# Designing a minibinder for an AbiEii/AbiGii family toxin

The binder covers an exposed β-strand edge on its target, a bacterial nucleotidyl transferase of the AbiEii/AbiGii toxin family, along with neighbouring helices and loops rich in acidic side chains. All structures here are predicted, and every outcome is computed from them rather than measured.

Target sequence: MATAFDRLADLLRALNEESVCYILFGGQAVNLHGIPRFTDDIDLFVEPTDENVERLRHALRRLWNDPAIEEIQAVDLRGDYAVIRYGTPDGFPIDLAARIGDAFRFEDVQSETLMVGTVPARVATARMLYRMKRDTMRPIDHADAADLKAKFAINDD

Starting binder, 66 residues: MEVEVIIKNGKPKIEIKLPGNDEALKKIVKDIAFDIAEKYLKDDSEIKIKIYISEDGNFIAKAEPL

Modelled complex:
């Protein structure tokens, strides 16, 4: 059984090689900004076009031979909640989001390139992660938001 | 297998059509749905979560408005 940590670089390499439009966010992104957190999932913002989601499915098929991947469809990412969770054969989930509420569409997410080992990754900026986490329902998100704000001197604007 | 879960105010309300009384499967479905709702649902919102579950435990869960 492989954890999300064990698979992250391989997933990102597959996404890059298939030219998927994605931005890594969530707990893995917080870790990459130097704020250690245990997290056993992978969170990706993705552009919700049919072409991009087809490329996403190709990338996932490089890691898993799993017919469930075919249920990942762009139409499911263009609605109000715009999220799909894929429970992978390795036992960790991947969240695919194209929008979080009305506040964050894919085009609104600020990103930068960070390295995961030798793999370049599109990663949400610390300021963007703060904005995503400060008003959620989960205490862990509020803790992440506080740490991000302190480390990067983020203003509430 | 396809299951629908409806969540209001952070509490899952499960509407499942199952053969028999499979409490282990019911718990798995509730855990998947509750975790998604906790992460993405805002207060006062309603959400439907459709879950496609294989016999091996792999799944796809899709969030939709009610």
């Amino acid at each position: 059984m492989a954890t999300a940590f064990d698979r992250l670089a391989d997933l990102l390499r597959a996404l890059n090689e298939e030219s998927v439009c994605y931005i890594l966010f969530g707990g893995q992104a917080v870790n990459l900004h130097g704020i250690p957190r245990f997290t056993d999932d992978i969170d990706l913002f993705v552009e919700p076009t049919d072409e991009n989601v087809e490329r996403l499915r190709h990338a996932l098929r490089r890691l898993w031979n799993d017919p469930a991947i075919e249920e990942i469809q762009a139409v499911d990412l263009r609605g109000d909640y715009a999220v799909i969770r894929y429970g992978t054969p390795d036992g960790f989930p991947i969240d695919l989001a194209a929008r979080i509420g009305d506040a964050f569409r894919f085009e609104d997410v600020q990103s930068e390139t960070l390295m995961v080992g030798t793999v370049p990754a599109r990663v949400a900026t610390a300021r963007m992660l703060y904005r995503m986490k400060r008003d959620t329902m989960r205490p862990i998100d509020h803790a992440d938001a506080a740490d991000l704000k302190a480390k990067f001197a983020i203003n509430d604007d | 297998m396809e299951v629908e879960v409806i969540i209001k105010n952070g509490k899952p309300k499960i509407e499942i059509k199952l053969p028999g009384n499979d409490e282990a499967l019911k718990k798995i479905v509730k855990d998947i749905a509750f975790d998604i709702a906790e992460k993405y649902l805002k207060d006062d919102s309603e959400i439907k979560i459709k879950i496609y579950i294989s016999e091996d435990g792999n799944f796809i869960a899709k969030a939709e408005p009610l």

The binder's fourth strand pairs with that edge, with Phe59, Ala61 and Ala63 making backbone hydrogen bonds to target Gly87, Arg85 and Val83. From the binder's first helix, Lys39 forms salt bridges with target Asp41, Asp43 and Asp95. Each candidate edits the current lead, the best binder so far.

## Candidate 1

What happens with Y40P in the first helix, L41A just after it and A61S in the fourth strand?

Result: Predicted binding is far weaker. In the current lead, Tyr40 rests against target Val83 and hydrogen-bonds to target Asp95, while Leu41 touches target Tyr81. The candidate cannot be placed reliably. Proline removes the ring and may distort the helix, though its effect is not isolated.

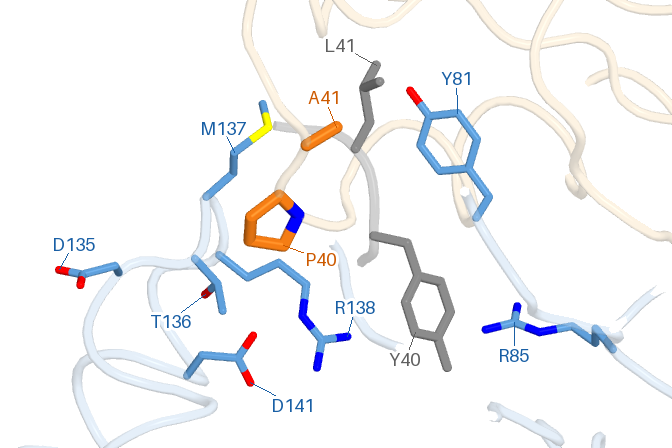
Y40P and L41A are overlaid on the earlier pose near target Tyr81, Met137 and Arg138, with old side chains gray, new ones orange and target residues blue. Here and below, any dashes link polar atoms that lie close in one sampled model; the text goes by what most predictions agree on, which may be fewer bonds.

## Candidate 2

How does the fourth strand respond to N58A, I60F, A61S and A63V?

Result: The candidate comes out behind in the prediction. Binder Ala58 cannot make asparagine's hydrogen bond to target Asp66, and Phe60 loses isoleucine's contacts with target Ala68 and Tyr86. Binder Ser61 keeps its backbone bond, but Val63 lacks the one to target Val83. Together these changes suggest a less well seated strand.

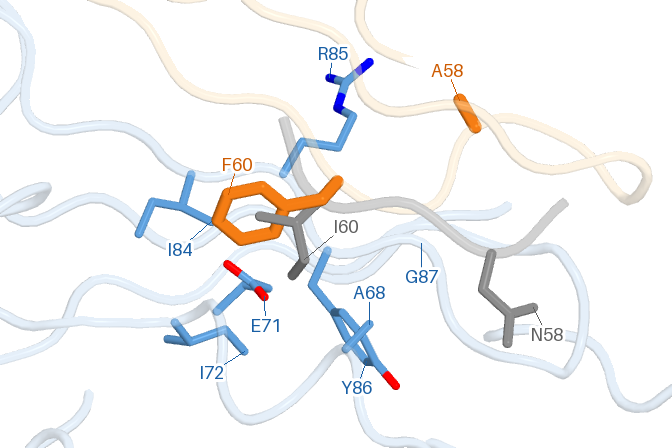
I60F and N58A appear with target Ala68, Glu71, Ile72 and Gly87.

## Candidate 3

What follows from S45L in a loop and A61D in the fourth strand?

Result: Computed binding goes down sharply, and no dependable pose emerges. In the current lead, Ser45 only grazes target Tyr81, whereas Ala61 pairs with the backbone of target Arg85. Aspartate might seem a natural partner for arginine, but it is a poor strand former and may upset that pairing.

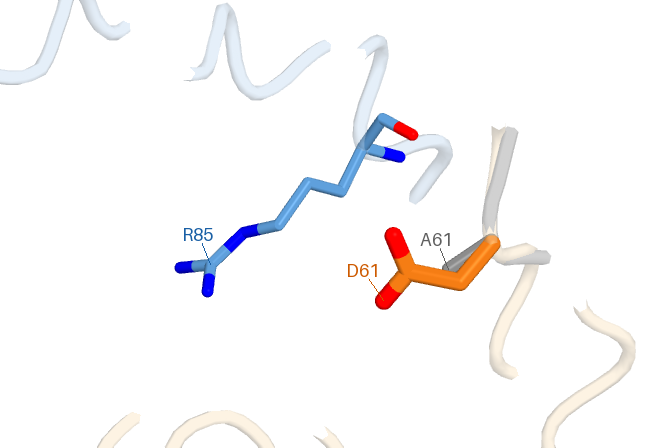
A61D is shown beside target Arg85.

## Candidate 4

Where do P19G in a loop and N58S and F59Y in the fourth strand take the design?

Result: Predicted binding is stronger, and all three edits enter the current lead. Binder Ser58 preserves the hydrogen bond to target Asp66 and the contact with Pro89. Binder Tyr59 lies against target Arg85 and Gly87 just as phenylalanine does, and Gly19 makes no lasting contact. One close approach between acids disappears (binder Glu64, target Asp76) while another appears (binder Asp56, target Asp66). These contacts do not clearly explain the gain.

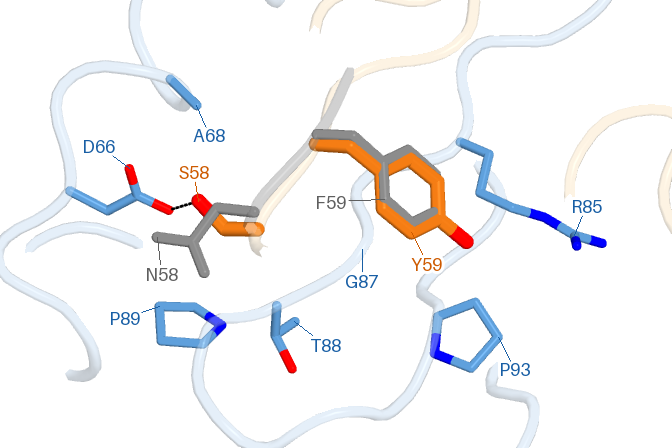
N58S and F59Y are drawn with target Asp66, Arg85, Gly87 and Pro89.

## Candidate 5

What if E38Y in the helix and D56Q in a loop accompany S58N and Y59K in the fourth strand?

Result: The candidate underperforms badly in silico. Binder Lys59 keeps the backbone bond to target Gly87 but leaves Arg85 for a salt bridge with Asp66. The pose shifts, and binder Asn58 has no steady partner. Since asparagine bonds to target Asp66 in the starting design, replacing the neighbouring ring is a likelier cause.

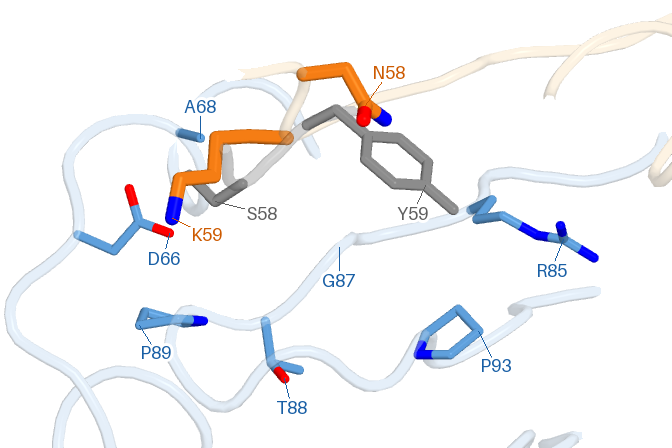
Y59K and S58N are seen near target Asp66, Ala68 and Arg85.

## Candidate 6

How do the loop edit L41I and the strand edits I60R and A63P play out?

Result: Predicted binding is greatly reduced, with no trustworthy placement. The current lead's Ile60 nestles among target Ala68, Glu71, Ile72, Ile84 and Tyr86, a largely nonpolar patch that may resist arginine. Proline at binder position 63 also lacks the backbone hydrogen used in strand pairing. Either could be responsible.

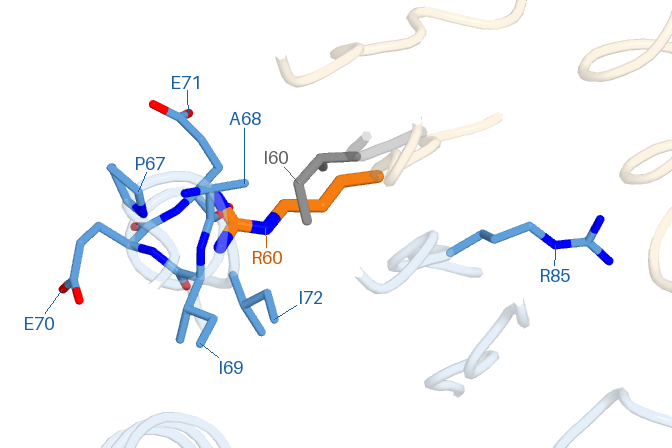
I60R is superimposed on the earlier pose beside target Ala68, Glu71 and Ile72.

## Candidate 7

What comes of K50V in the third strand and Y59M in the fourth?

Result: Computed binding goes down. Binder position 50 has no stable target contact either way. Binder Met59 retains the backbone bond to target Gly87 but loses the ring's packing against Arg85 and Gly87, and binder Ser58 slips off target Pro89. A flexible hydrophobic chain seems a poor substitute for a flat ring here.

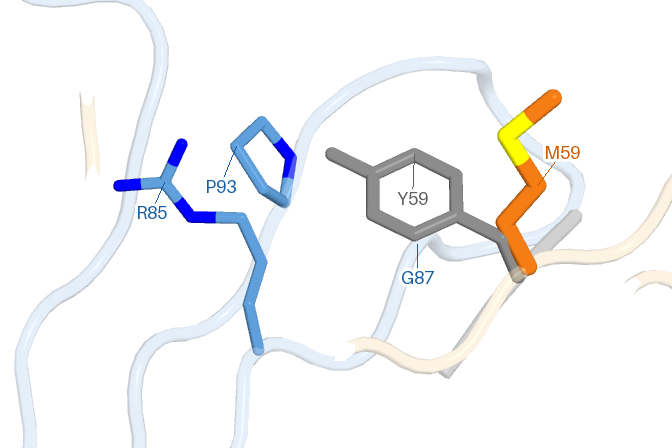
Y59M is pictured with target Arg85, Gly87 and Pro93.

## Candidate 8

What is the effect of L41V in a loop with K50E, S54T and Y59K in the strands?

Result: This candidate falls far behind in the prediction and has no reliable pose. In the current lead, Leu41 and Ser54 only brush the target, and Lys50 has no regular partner there. Losing binder Tyr59 is again the main suspect, although the other edits could disturb the fold.

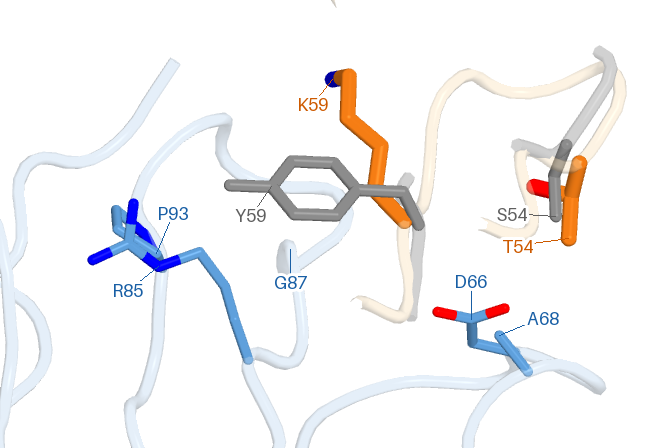
Y59K and S54T appear alongside target Asp66, Ala68 and Arg85.

## Candidate 9

How does the binder fare with D35A and I36S in the helix and S58M in the fourth strand?

Result: Predicted binding is much weaker. The current lead holds target Arg85 through a salt bridge from Asp35 and packing from Ile36, while its Ser58 hydrogen-bonds to target Asp66. The edits remove the charge, the nonpolar bulk and the hydroxyl together. The new pose is too uncertain to show which loss matters most.

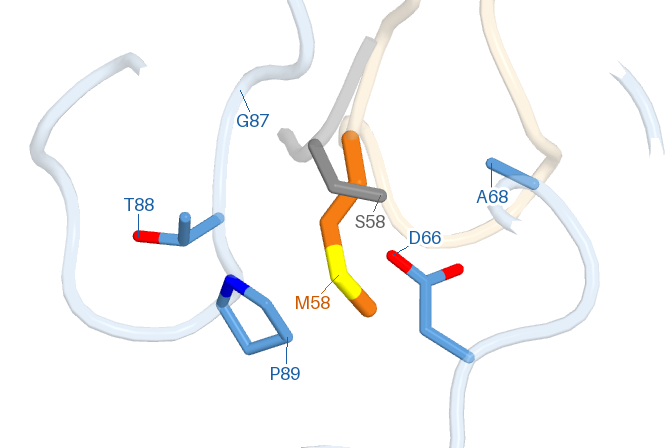
S58M is shown among target Asp66, Gly87 and Pro89.

## Candidate 10

What do I60A and E64H do along the fourth strand?

Result: Predicted binding is essentially unchanged, and the current lead stays. Of isoleucine's broad set of partners, binder Ala60 retains only target Glu71, and binder Glu38 leaves target Arg138. However, binder His64 packs against target Asp80 and Tyr81 and bonds to the Asp80 backbone, while binder Tyr52 reaches target Ala68. Gains may offset losses, or the isoleucine may matter less than its contacts suggest.

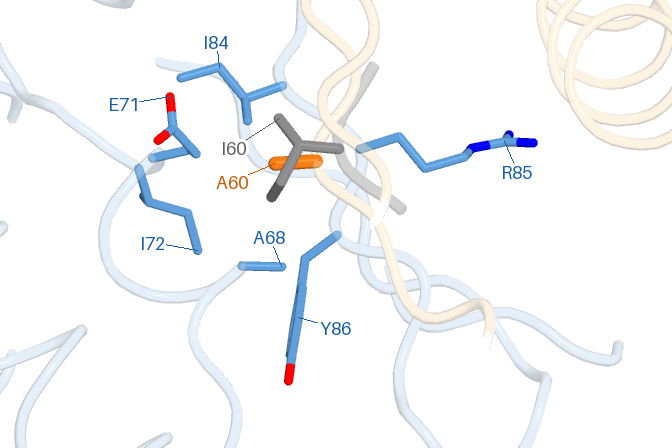
I60A is drawn with target Ala68, Glu71, Ile72, Ile84 and Tyr86.

## Candidate 11

What happens when two strand lysines become aromatic, through K50Y and K62W?

Result: Computed binding drops steeply, leaving no credible pose. The current lead's Lys62 forms a salt bridge with target Asp76, bonds to the backbone of target Glu71 and lies against target Ile84. Tryptophan is bulky and uncharged, so it probably cannot fill that role. Binder Lys50 has no steady contact to lose, though its edit may contribute.

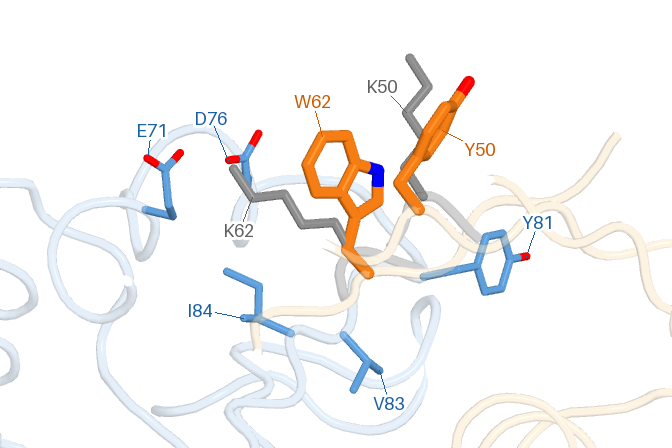
K62W and K50Y are displayed with target Glu71, Asp76 and Ile84.

## Candidate 12

Do E38G in the helix and E64Y in the fourth strand make a difference?

Result: The candidate comes out about level in the prediction and is not kept. Binder Gly38 gives up most of the contact with target Arg138. Binder Tyr64 gains a hydrogen bond to target Asp76, while Lys62 loses its packing against target Ile84. Neither glutamate appears essential.

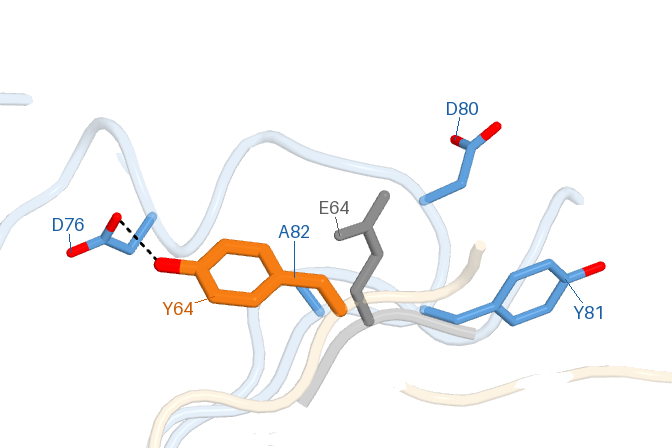
E64Y is seen beside target Asp76, Asp80 and Tyr81.

## Candidate 13

What about I36L in the helix with Y59E, I60L and E64H in the fourth strand?

Result: It underperforms by a wide margin in silico. Both binder leucines keep the isoleucines' partners, and His64 again engages target Asp80 and Tyr81. Binder Glu59, however, keeps only the backbone bond to target Gly87, and Ser58 loses target Pro89. Opposite charge apparently cannot replace a ring lying against target Arg85.

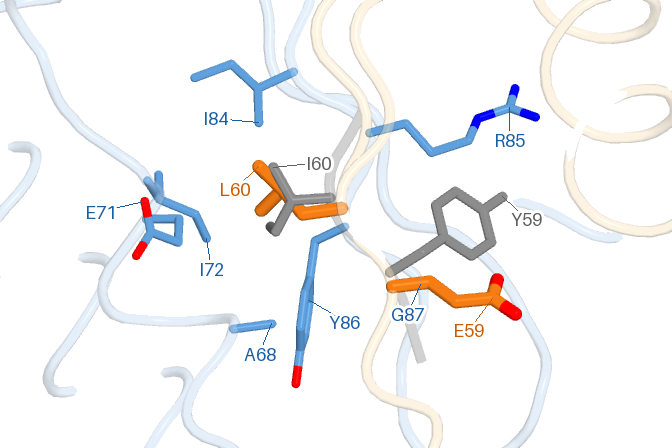
I60L and Y59E appear with target Ile72, Arg85, Tyr86 and Gly87.

## Candidate 14

How do S54K in the third strand and E64K in the fourth affect the design?

Result: Computed binding goes up, making this the current lead. Where serine only skims target Ala68, binder Lys54 forms a salt bridge with target Asp66. Binder Lys64 settles against target Asp80 and Tyr81, although Glu38 loses target Arg138. Added positive charge plausibly suits this acidic surface, but neither lysine is tested alone.

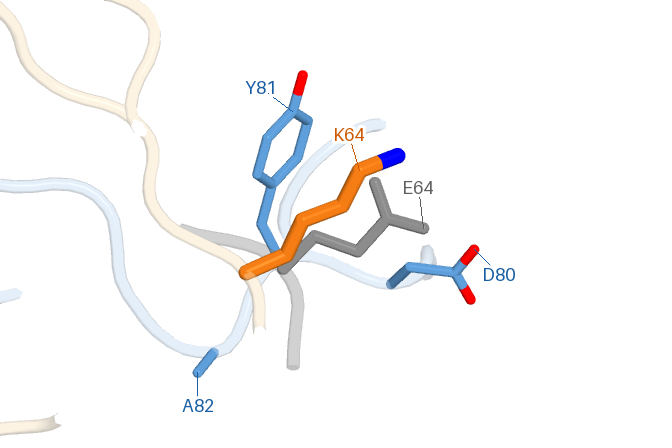
E64K is pictured next to target Asp80, Tyr81 and Ala82.

## Candidate 15

What results from V3A and Y52I in the strands, D35S in the helix and D56E in a loop?

Result: Predicted binding is improved, and all four edits carry forward. Binder Ser35 replaces a salt bridge to target Arg85 with a hydrogen bond. Binder Ile52 keeps the contact with target Glu71, and Lys54 now bridges to that glutamate and touches target Ala68. Binder Ala3 and Glu56 make no persistent contacts. The repositioned lysine may help, as may removing an acid from a helix that faces target aspartates.

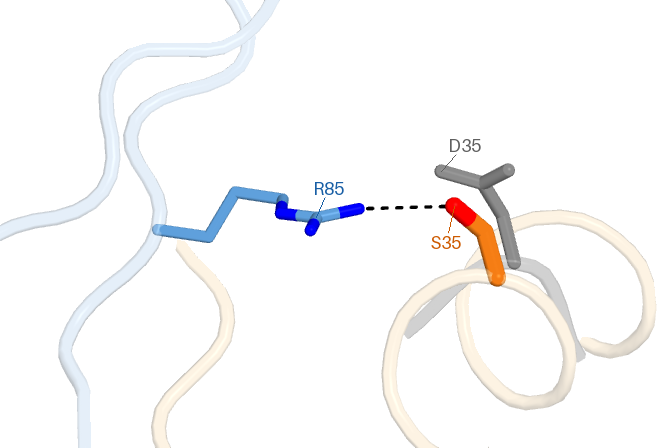
D35S is shown with target Arg85.

## Candidate 16

How does the helix edit I36Q combine with the strand edits K54S, A63W and K64H?

Result: The candidate lands far behind in the prediction. Binder Ser54 loses the salt bridge to target Glu71 and the contact with Ala68. Binder Gln36 and His64 keep their predecessors' partners, and Trp63 even adds packing against target Ala82 and Val83. Removing two positive charges may be costly, but the contacts only partly explain so large a fall.

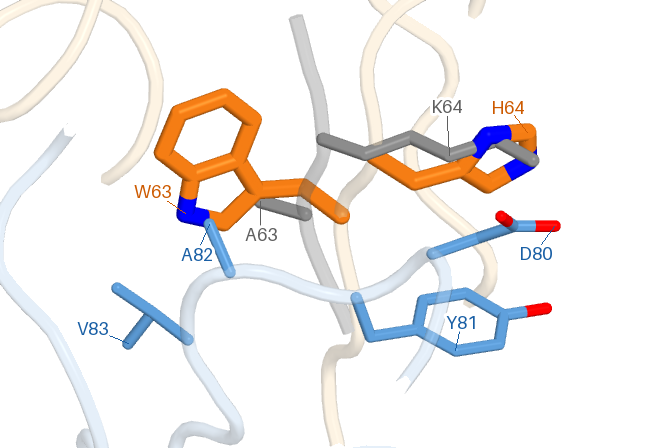
A63W and K64H are drawn near target Asp80, Tyr81, Ala82 and Val83.

## Candidate 17

What changes with D43E in a loop and I47L in the third strand?

Result: Computed binding stays about the same, and neither edit is kept. Binder Glu43 rests against target Met137 as the aspartate does, and binder position 47 has no steady contact before or after. Both edits preserve the side chain's character, which fits the outcome.

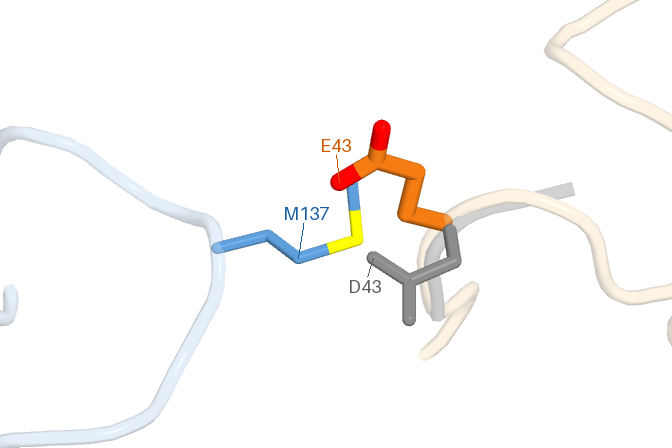
D43E is seen beside target Met137.

## What this target wants from a binder

The best design is candidate 15, whose predicted binding is far stronger than the starting binder's, with a confidently modelled interface. It carries V3A, P19G, D35S, Y52I, S54K, D56E, N58S, F59Y and E64K.

Final sequence: MEAEVIIKNGKPKIEIKLGGNDEALKKIVKDIAFSIAEKYLKDDSEIKIKIIIKEEGSYIAKAKPL

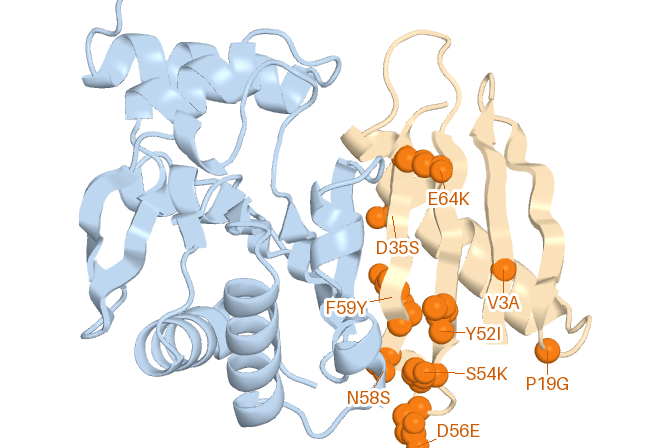
The whole final complex has the target in pale blue and the binder in pale orange, with side chains that differ from the start as orange spheres.

The predictions favor a binder strand paired with the target's edge from Ala82 to Gly87. On the binder, they favor an aromatic ring at 59 against target Arg85, alanines at 61 and 63, and a small hydrogen-bonding residue at 58 for target Asp66. Binder Ile60 covers a largely nonpolar patch, though alanine is tolerated alongside His64.

Around that strand, the predictions favor binder lysines at 54, 62 and 64, facing target Glu71, Asp76 and Asp80. In the binder's helix, Ser35 and Ile36 hold target Arg85, Tyr40 meets target Val83 and Asp95, and the never-edited Lys39 pairs with a cluster of target aspartates.

The predictions disfavor candidates that lose the ring at binder position 59, replace Lys62 with tryptophan, enlarge the two alanines or put proline into the contacting helix or strand. Because every candidate combines edits, each of these preferences remains an inference.